# Reshaping a minibinder against the phosphocarrier protein HPr

The binder covered a mostly helical face of the phosphocarrier protein HPr, where a hydrophobic patch of alanine, isoleucine, leucine and methionine side chains lies beside a polar, partly basic rim.

Target sequence: MATIKKELVVKNKQGLHARPAALFVQIANKFDSRITVKRDDEEVNGKSIMGILMLGAEKGSSIIIEADGEDANLAMSELERIIMSEEEL

Starting binder: DEEELEEIIDEVVEVVKSIYRNPPNPNQIKKVKKILKKVKKLIKKIEKELEKVPPDDPEYEDLKDQLQILKELAEYLEKLLEKLKKALQ

Co-folded model of the target and the binder:
């Protein structure tokens, strides 16, 4: 069991809206780890589409992703790729 | 279809944010019912598209992902609608 916490700046042009949000949630749901995403004072379930959408992290926003579980390292790696991708998804 | 998903997601987010900015009122029930109908209509459209796509086609997984997102939105909106109805009794 591992708890991985990483602070990332959203580089995706679309931010965590629409398609990137959908992909983030889909990827997060593939892993057993508990996924939490924080922005400022807001904390949401990373496996919840409404949670991610209401967080509304735009490009340039600082977010904290926390993954807790056996596959936390792999989960973090995949989720980071989505956040840091500058290409449209 | 992807454009329709993005438009619906944006509309749902705006409706939900508007509701949380204001005290409960009957107009909010009308707004939620309206967007819920749109979400359910797109769900049916995508379910029909899925019937036409072979399971080993890459588009099959994309449509399933879109459908999962829409079903989660619908579930959220239904719960919000019930919450609003109780608040206005």
């Amino acid at each position: 069991m591992a708890t991985i916490k990483k602070e990332l700046v959203v580089k995706n042009k679309q931010g965590l809206h629409a398609r990137p949000a959908a992909l983030f949630v889909q990827i997060a749901n593939k892993f057993d780890s508990r996924i939490t995403v924080k922005r400022d004072d807001e904390e949401v379930n990373g496996k919840s589409i409404m949670g991610i959408l209401m967080l509304g992290a735009e490009k340039g926003s600082s977010i904290i992703i926390e993954a807790d579980g056996e596959d936390a390292n792999l989960a973090m790696s995949e989720l980071e790729r989505i956040i840091m991708s500058e290409e449209e998804l | 279809d992807e454009e329709e998903l993005e438009e619906i997601i944006d509309e749902v987010v705006e409706v939900v944010k508007s509701i949380y900015r204001n005290p409960p009122n009957p107009n909010q029930i009308k707004k939620v019912k309206k967007i819920l109908k749109k979400v359910k209509k797109l769900i049916k459209k995508i379910e029909k598209e899925l019937e036409k796509v072979p399971p080993d086609d890459p588009e099959y997984e994309d449509l399933k992902d879109q459908l999962q997102i829409l079903k989660e939105l619908a579930e959220y909106l239904e719960k919000l609608l019930e919450k609003l109805k109780k608040a206005l009794q």

All structures and binding changes described here were computed predictions, not experimental observations.

Helices 1 and 3 of the binder lay across target Ala18, Ala22, Ile49, Met50, Leu53 and Met54, with acidic side chains reaching target Arg19 and Gln26. Each mutant was made from the parent, meaning the best design up to that point.

## 1. I9V/K17R/Y76P

Binder Ile9 rested on target Ala18 and Leu53, Lys17 on Met54, and Tyr76 on Met50. With I9V/K17R/Y76P introduced, predicted affinity fell, and the parent was kept. The mutant could not be placed reliably on the target. Proline probably disturbed helix 3, though its effect was not isolated.

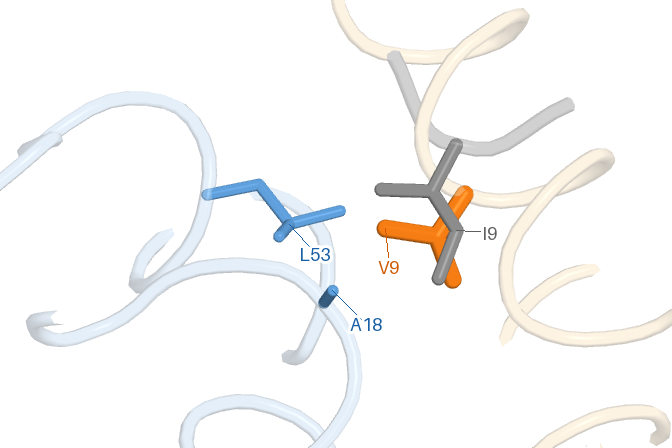
I9V beside target Ala18 and Leu53, with the old side chain gray, the new one orange and target residues blue. Here and below, any dashes link polar atoms that lie close in one sampled model; the text goes by what most predictions agree on, which may be fewer bonds.

## 2. D65S

Binder Asp65 lay against target Gln26 and hydrogen-bonded to it. Under D65S, modelled binding was far better, and this became the parent.

Ser65 bonded to the backbone of Gln26, and the binder shifted. Its Glu6 replaced Glu2 in pairing with target Arg19, while its Val16 and Lys17 left target Met54. A small, neutral hydroxyl probably approached the target helix more easily than a carboxylate, which is costly to strip of water.

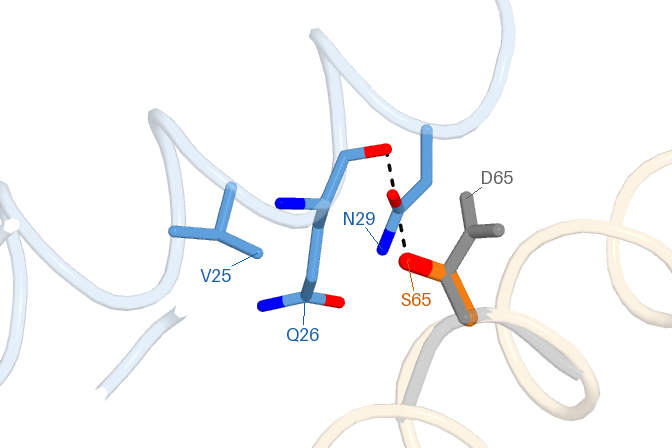
D65S with target Val25, Gln26 and Asn29, the old binder laid onto the new pose.

## 3. L73Q

L73Q altered a binder leucine that sat against target Ile49 and Met50. What followed was a large predicted impairment, and the parent stayed. No dependable bound arrangement emerged, plausibly because an amide finds no hydrogen-bond partners among these hydrophobic side chains.

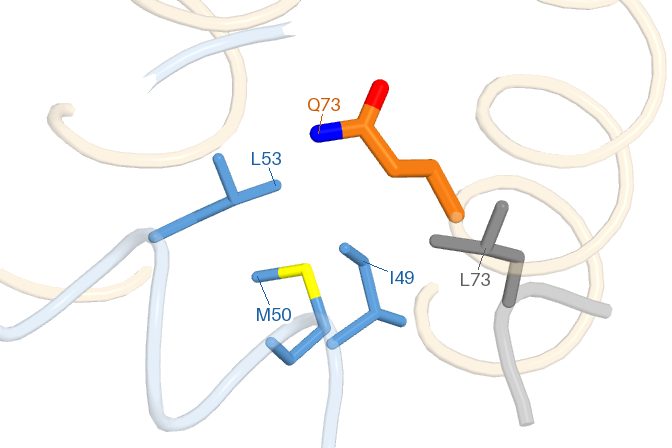
L73Q beside target Ile49, Met50 and Leu53.

## 4. I9A/D62W/Q68L

Binder Ile9 touched target Ala18, Ala22, Ile49 and Leu53, Asp62 paired with target Lys30, and Gln68 bonded to target Asn29. The predicted result of I9A/D62W/Q68L was a loss, so it was dropped.

In a shifted pose, Ala9 reached only Leu53, Trp62 lay on target Arg19 and Ala22, and Leu68 had no stable partner. Thinner packing and the lost polar links could each have contributed.

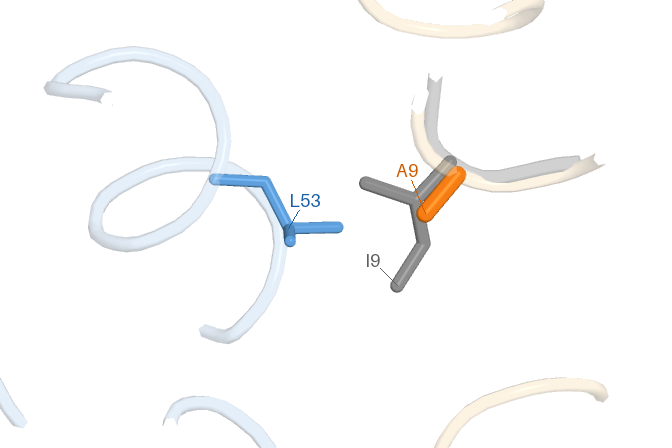
I9A with target Leu53, the old binder superposed on the new pose.

## 5. E6D/I69T

Binder Glu6 formed a salt bridge with target Arg19, and Ile69 nestled among target Val25, Gln26 and Ile49. For E6D/I69T, the computed verdict was an impaired binder, and the parent stood.

The binder moved, leaving Asp6 just grazing target Ala18 and Arg19, and Thr69 on target Ala22. Threonine may have been too small and polar here, although the lost salt bridge complicates that reading.

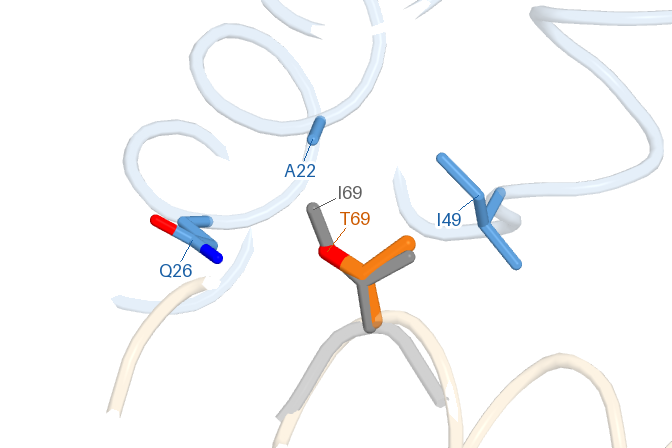
I69T with target Ala22, Gln26 and Ile49, the old binder overlaid on the new pose.

## 6. Y20K

Binder Tyr20 had no lasting contact with the target. Y20K made for essentially unchanged predicted binding and was not retained. Lys20 found no partner either, as suits a position outside the interface.

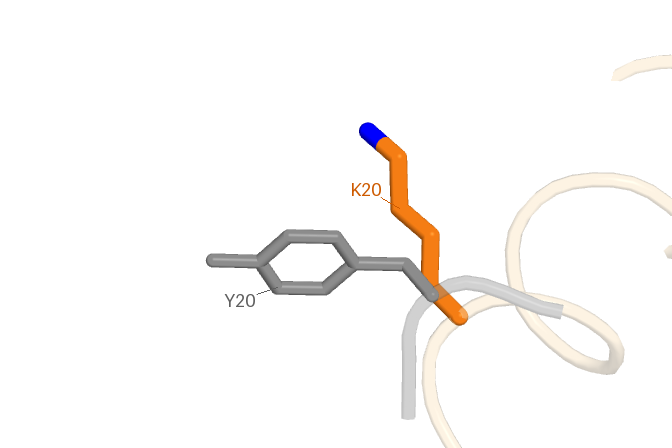
Y20K, with no target residue near enough to draw.

## 7. E6P/Q68Y/E72K

Binder Glu6 engaged target Arg19, and Gln68 target Asn29. Binder Glu72 hydrogen-bonded to target Ser48 and the backbone of Ile49 and Met50. With E6P/Q68Y/E72K introduced, computed affinity dropped, and the parent remained.

The pose changed: Pro6 made no steady contact, Tyr68 lay on target Ala22, Val25 and Gln26, and Lys72 merely leaned on Ile49. Glu72 probably capped exposed backbone NH groups at the start of a target helix, which lysine cannot do. Proline may also have strained binder helix 1.

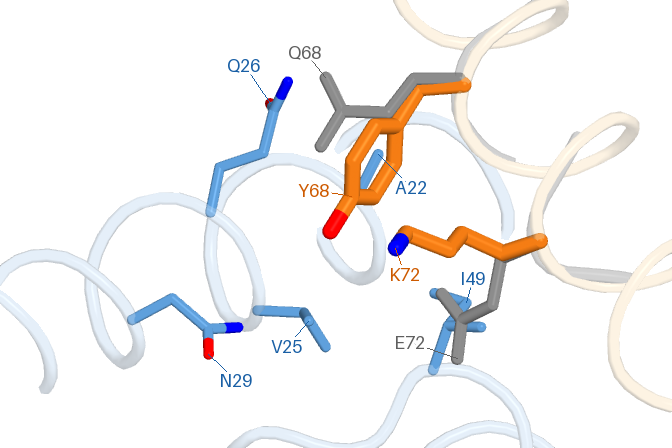
E72K and Q68Y with target Ala22, Val25, Gln26, Asn29 and Ile49, the old binder laid onto the new pose.

## 8. K64E/S65A/Q66M

Binder Lys64 had no regular partner, Ser65 bonded to the backbone of target Gln26, and Gln66 brushed the same residue. Under K64E/S65A/Q66M, predicted binding was far worse, and the mutant was discarded.

Ala65 still touched Gln26 but lacked the hydrogen bond, while Glu64 and Met66 held no steady contacts. The missing hydroxyl was the likeliest cause, though it was not tested alone.

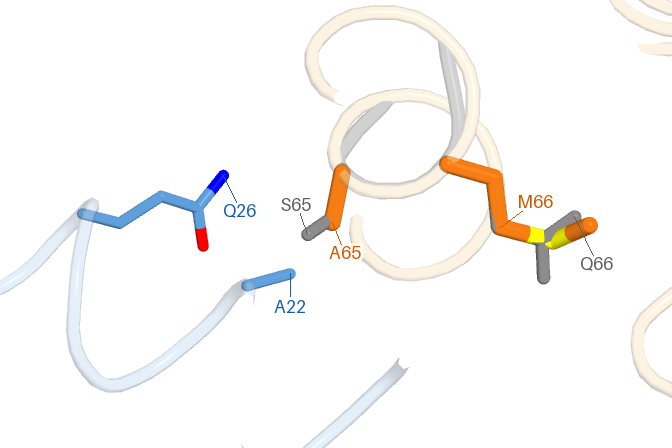
S65A and Q66M with target Ala22 and Gln26, the old binder superposed on the new pose.

## 9. Q66E/Q68L/Y76I

Binder Gln66 skimmed target Gln26, Gln68 bonded to target Asn29, and Tyr76 covered target Met50 and Met54. The change to Q66E/Q68L/Y76I brought a modelled impairment, leaving the parent in place.

Glu66 bonded to Gln26 and Leu68 touched Asn29, but Ile76 reached only Met50. Binder Ser65 lost its backbone bond, and binder Val13 and Leu73 lost packing. Together these losses probably outweighed the new hydrogen bond.

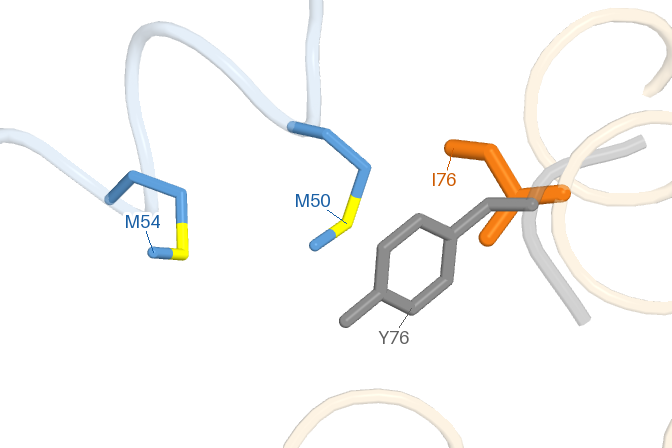
Y76I beside target Met50 and Met54.

## 10. I69M

Binder Ile69 contacted target Val25, Gln26 and Ile49. The prediction for I69M was no appreciable change, so isoleucine stayed.

Met69 lay against target Ala22, Val25 and Ile49. Binder Ser65 lost its bond to Gln26 while binder Asp62 gained one, perhaps a roughly even trade.

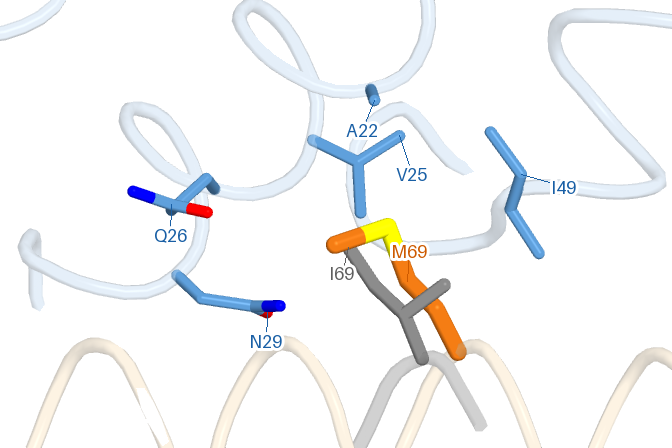
I69M among target Ala22, Val25, Gln26, Asn29 and Ile49.

## 11. D62W/I69L

Binder Asp62 paired with target Lys30, and Ile69 spanned target Val25, Gln26 and Ile49. For D62W/I69L, the predicted verdict was a severely impaired binder, and the parent was kept.

Trp62 settled on target Arg19 and Leu69 on target Ala22 and Ile49, while binder Glu6 lost Arg19. Both mutants carrying Trp62 shifted and broke that salt bridge, suggesting that the bulky ring disturbed the pose, though leucine may have shared the blame.

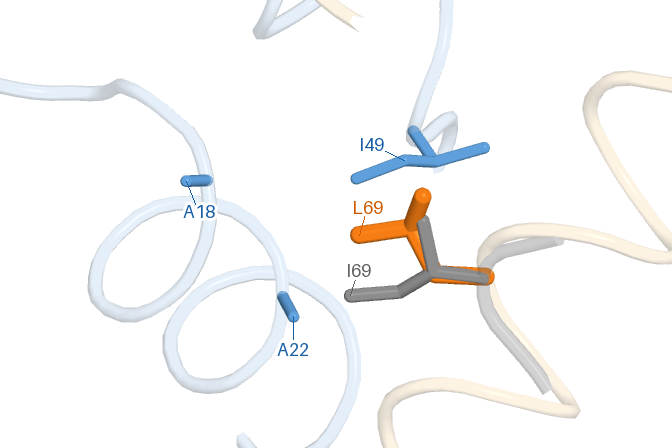
I69L with target Ala18, Ala22 and Ile49, the old binder overlaid on the new pose.

## 12. V13I/E72K

Binder Val13 touched target Leu53, and Glu72 bonded to target Ser48, Ile49 and Met50. V13I/E72K made for a far worse predicted binder and was set aside.

Ile13 kept Leu53, but the pose moved and Lys72 lay on target Val25 and Ile49 without hydrogen bonds. This again implicated the lost carboxylate, without ruling out crowding by Ile13.

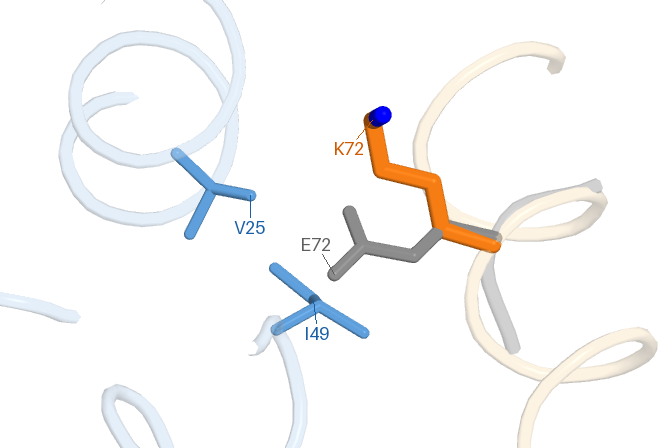
E72K with target Val25 and Ile49, the old binder laid onto the new pose.

## 13. E6D/D62E/E72Q

Binder Glu6 and Asp62 paired with target Arg19 and Lys30, while Glu72 held target Ser48 through Met50. With E6D/D62E/E72Q introduced, expected affinity fell, and the parent stayed.

Asp6 touched Arg19 without a salt bridge, Glu62 had no stable partner, and Gln72 bonded to the backbone of target Lys47 and Ile49. Even these conservative changes apparently upset contacts that depended on reach and charge.

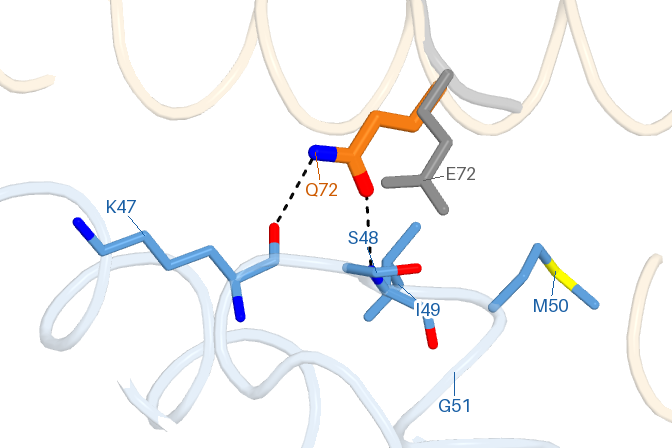
E72Q beside target Lys47, Ser48, Ile49, Met50 and Gly51.

## 14. E6I/I9V/Q68N

Binder Glu6 paired with target Arg19, Ile9 touched target Ala18, Ala22, Ile49 and Leu53, and Gln68 bonded to target Asn29. Under E6I/I9V/Q68N, modelled binding was better, and this became the parent.

Ile6 lay along Arg19, Val9 kept all but Ala22, and Asn68 only grazed Asn29. Binder Glu3 took over the Arg19 salt bridge, and binder Gln66 bonded to target Gln26. Giving arginine both a hydrophobic neighbor and a countercharge may have helped, but no single change could be credited.

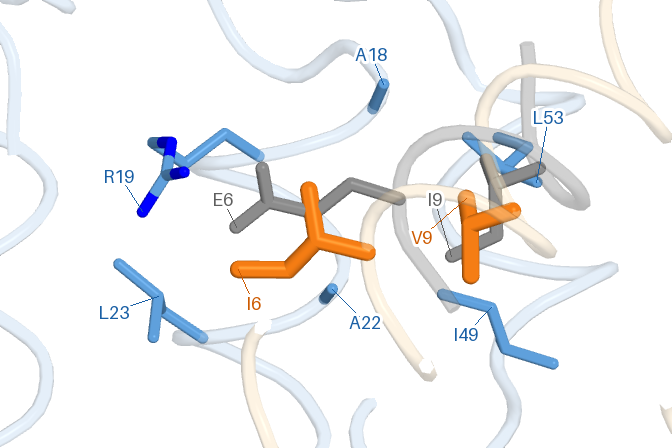
I9V and E6I with target Ala18, Arg19, Ala22, Leu23, Ile49 and Leu53.

## 15. S65K/L73M

Binder Ser65 bonded to the backbone of target Gln26, and Leu73 rested on target Ile49. S65K/L73M was followed by a large computed impairment and was not carried forward.

Met73 touched target Ile49 and Met50, but Lys65 scarcely met target Gln26 and Lys30, and binder Asp62 and Gln66 lost their polar links to the target. A long cation probably fitted poorly in serine's place, so close to Lys30.

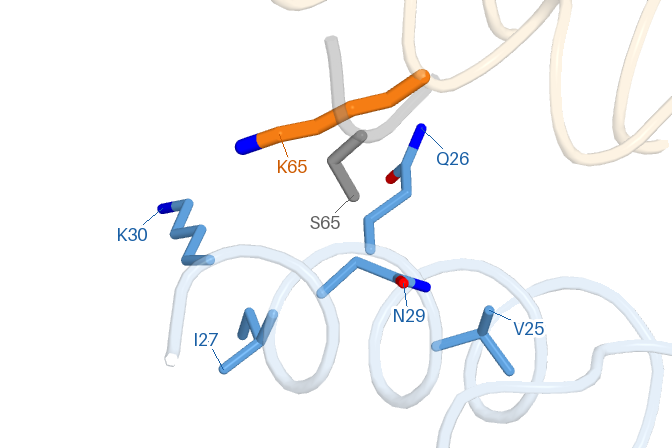
S65K beside target Val25, Gln26, Ile27, Asn29 and Lys30.

## 16. E2I/D10E

Binder Glu2 touched target Leu23 and bonded to target Gln26, while Asp10 lay on target Ala18. The predicted result of E2I/D10E was a gain, and both changes were kept.

Ile2 stayed on Leu23 without the hydrogen bond, and Glu10 stayed on Ala18. Isoleucine may be the better partner for leucine, but the contacts did not clearly explain the gain.

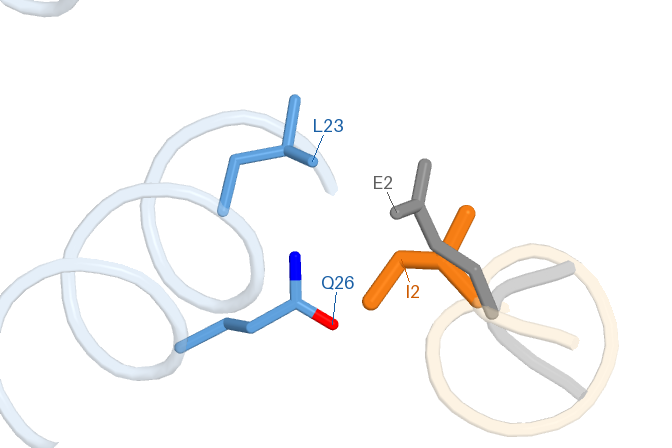
E2I beside target Leu23 and Gln26.

## What HPr wants from a binder

The best design carried E2I/E6I/I9V/D10E/D65S/Q68N. Its interface was modelled with confidence, and its predicted binding was far better than that of the starting binder.

Final binder: DIEELIEIVEEVVEVVKSIYRNPPNPNQIKKVKKILKKVKKLIKKIEKELEKVPPDDPEYEDLKSQLNILKELAEYLEKLLEKLKKALQ

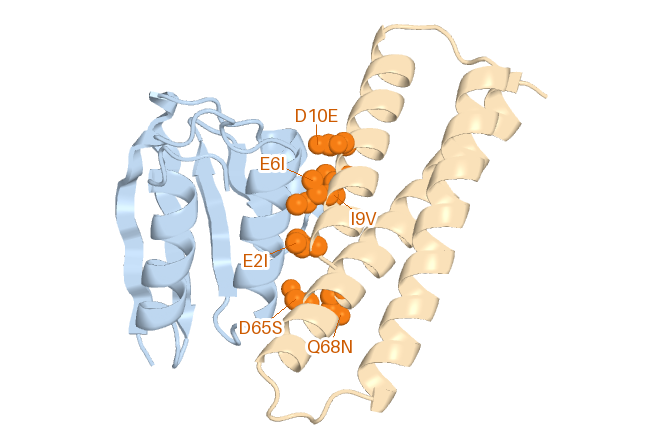
The final complex, with the target pale blue, the binder pale orange and side chains that differ from the start as orange spheres.

The predictions favored a hydrophobic center held between two polar anchors to the target backbone. One was a small hydroxyl at binder position 65, facing target Gln26, where serine alone gave a large predicted gain. The other was binder Glu72, facing target Ser48 through Met50. Every mutant replacing it fared worse, although each carried other changes.

In the center, binder Val9, Val12, Val13, Ile69, Leu73 and Tyr76 covered the patch around target Ile49, Met50 and Leu53. Valine sufficed at position 9, and methionine was tolerated at 69. At the rim, the favored design set binder Ile2 and Ile6 against target Leu23 and Arg19, with the acids Glu3 and Asp62 opposite target Arg19 and Lys30.

The predictions argued most directly against a polar residue such as glutamine at binder position 73. From combined changes, they also discouraged alanine or lysine at 65, lysine at 72, tryptophan at 62, alanine at 9, threonine at 69, and proline in either contacting helix.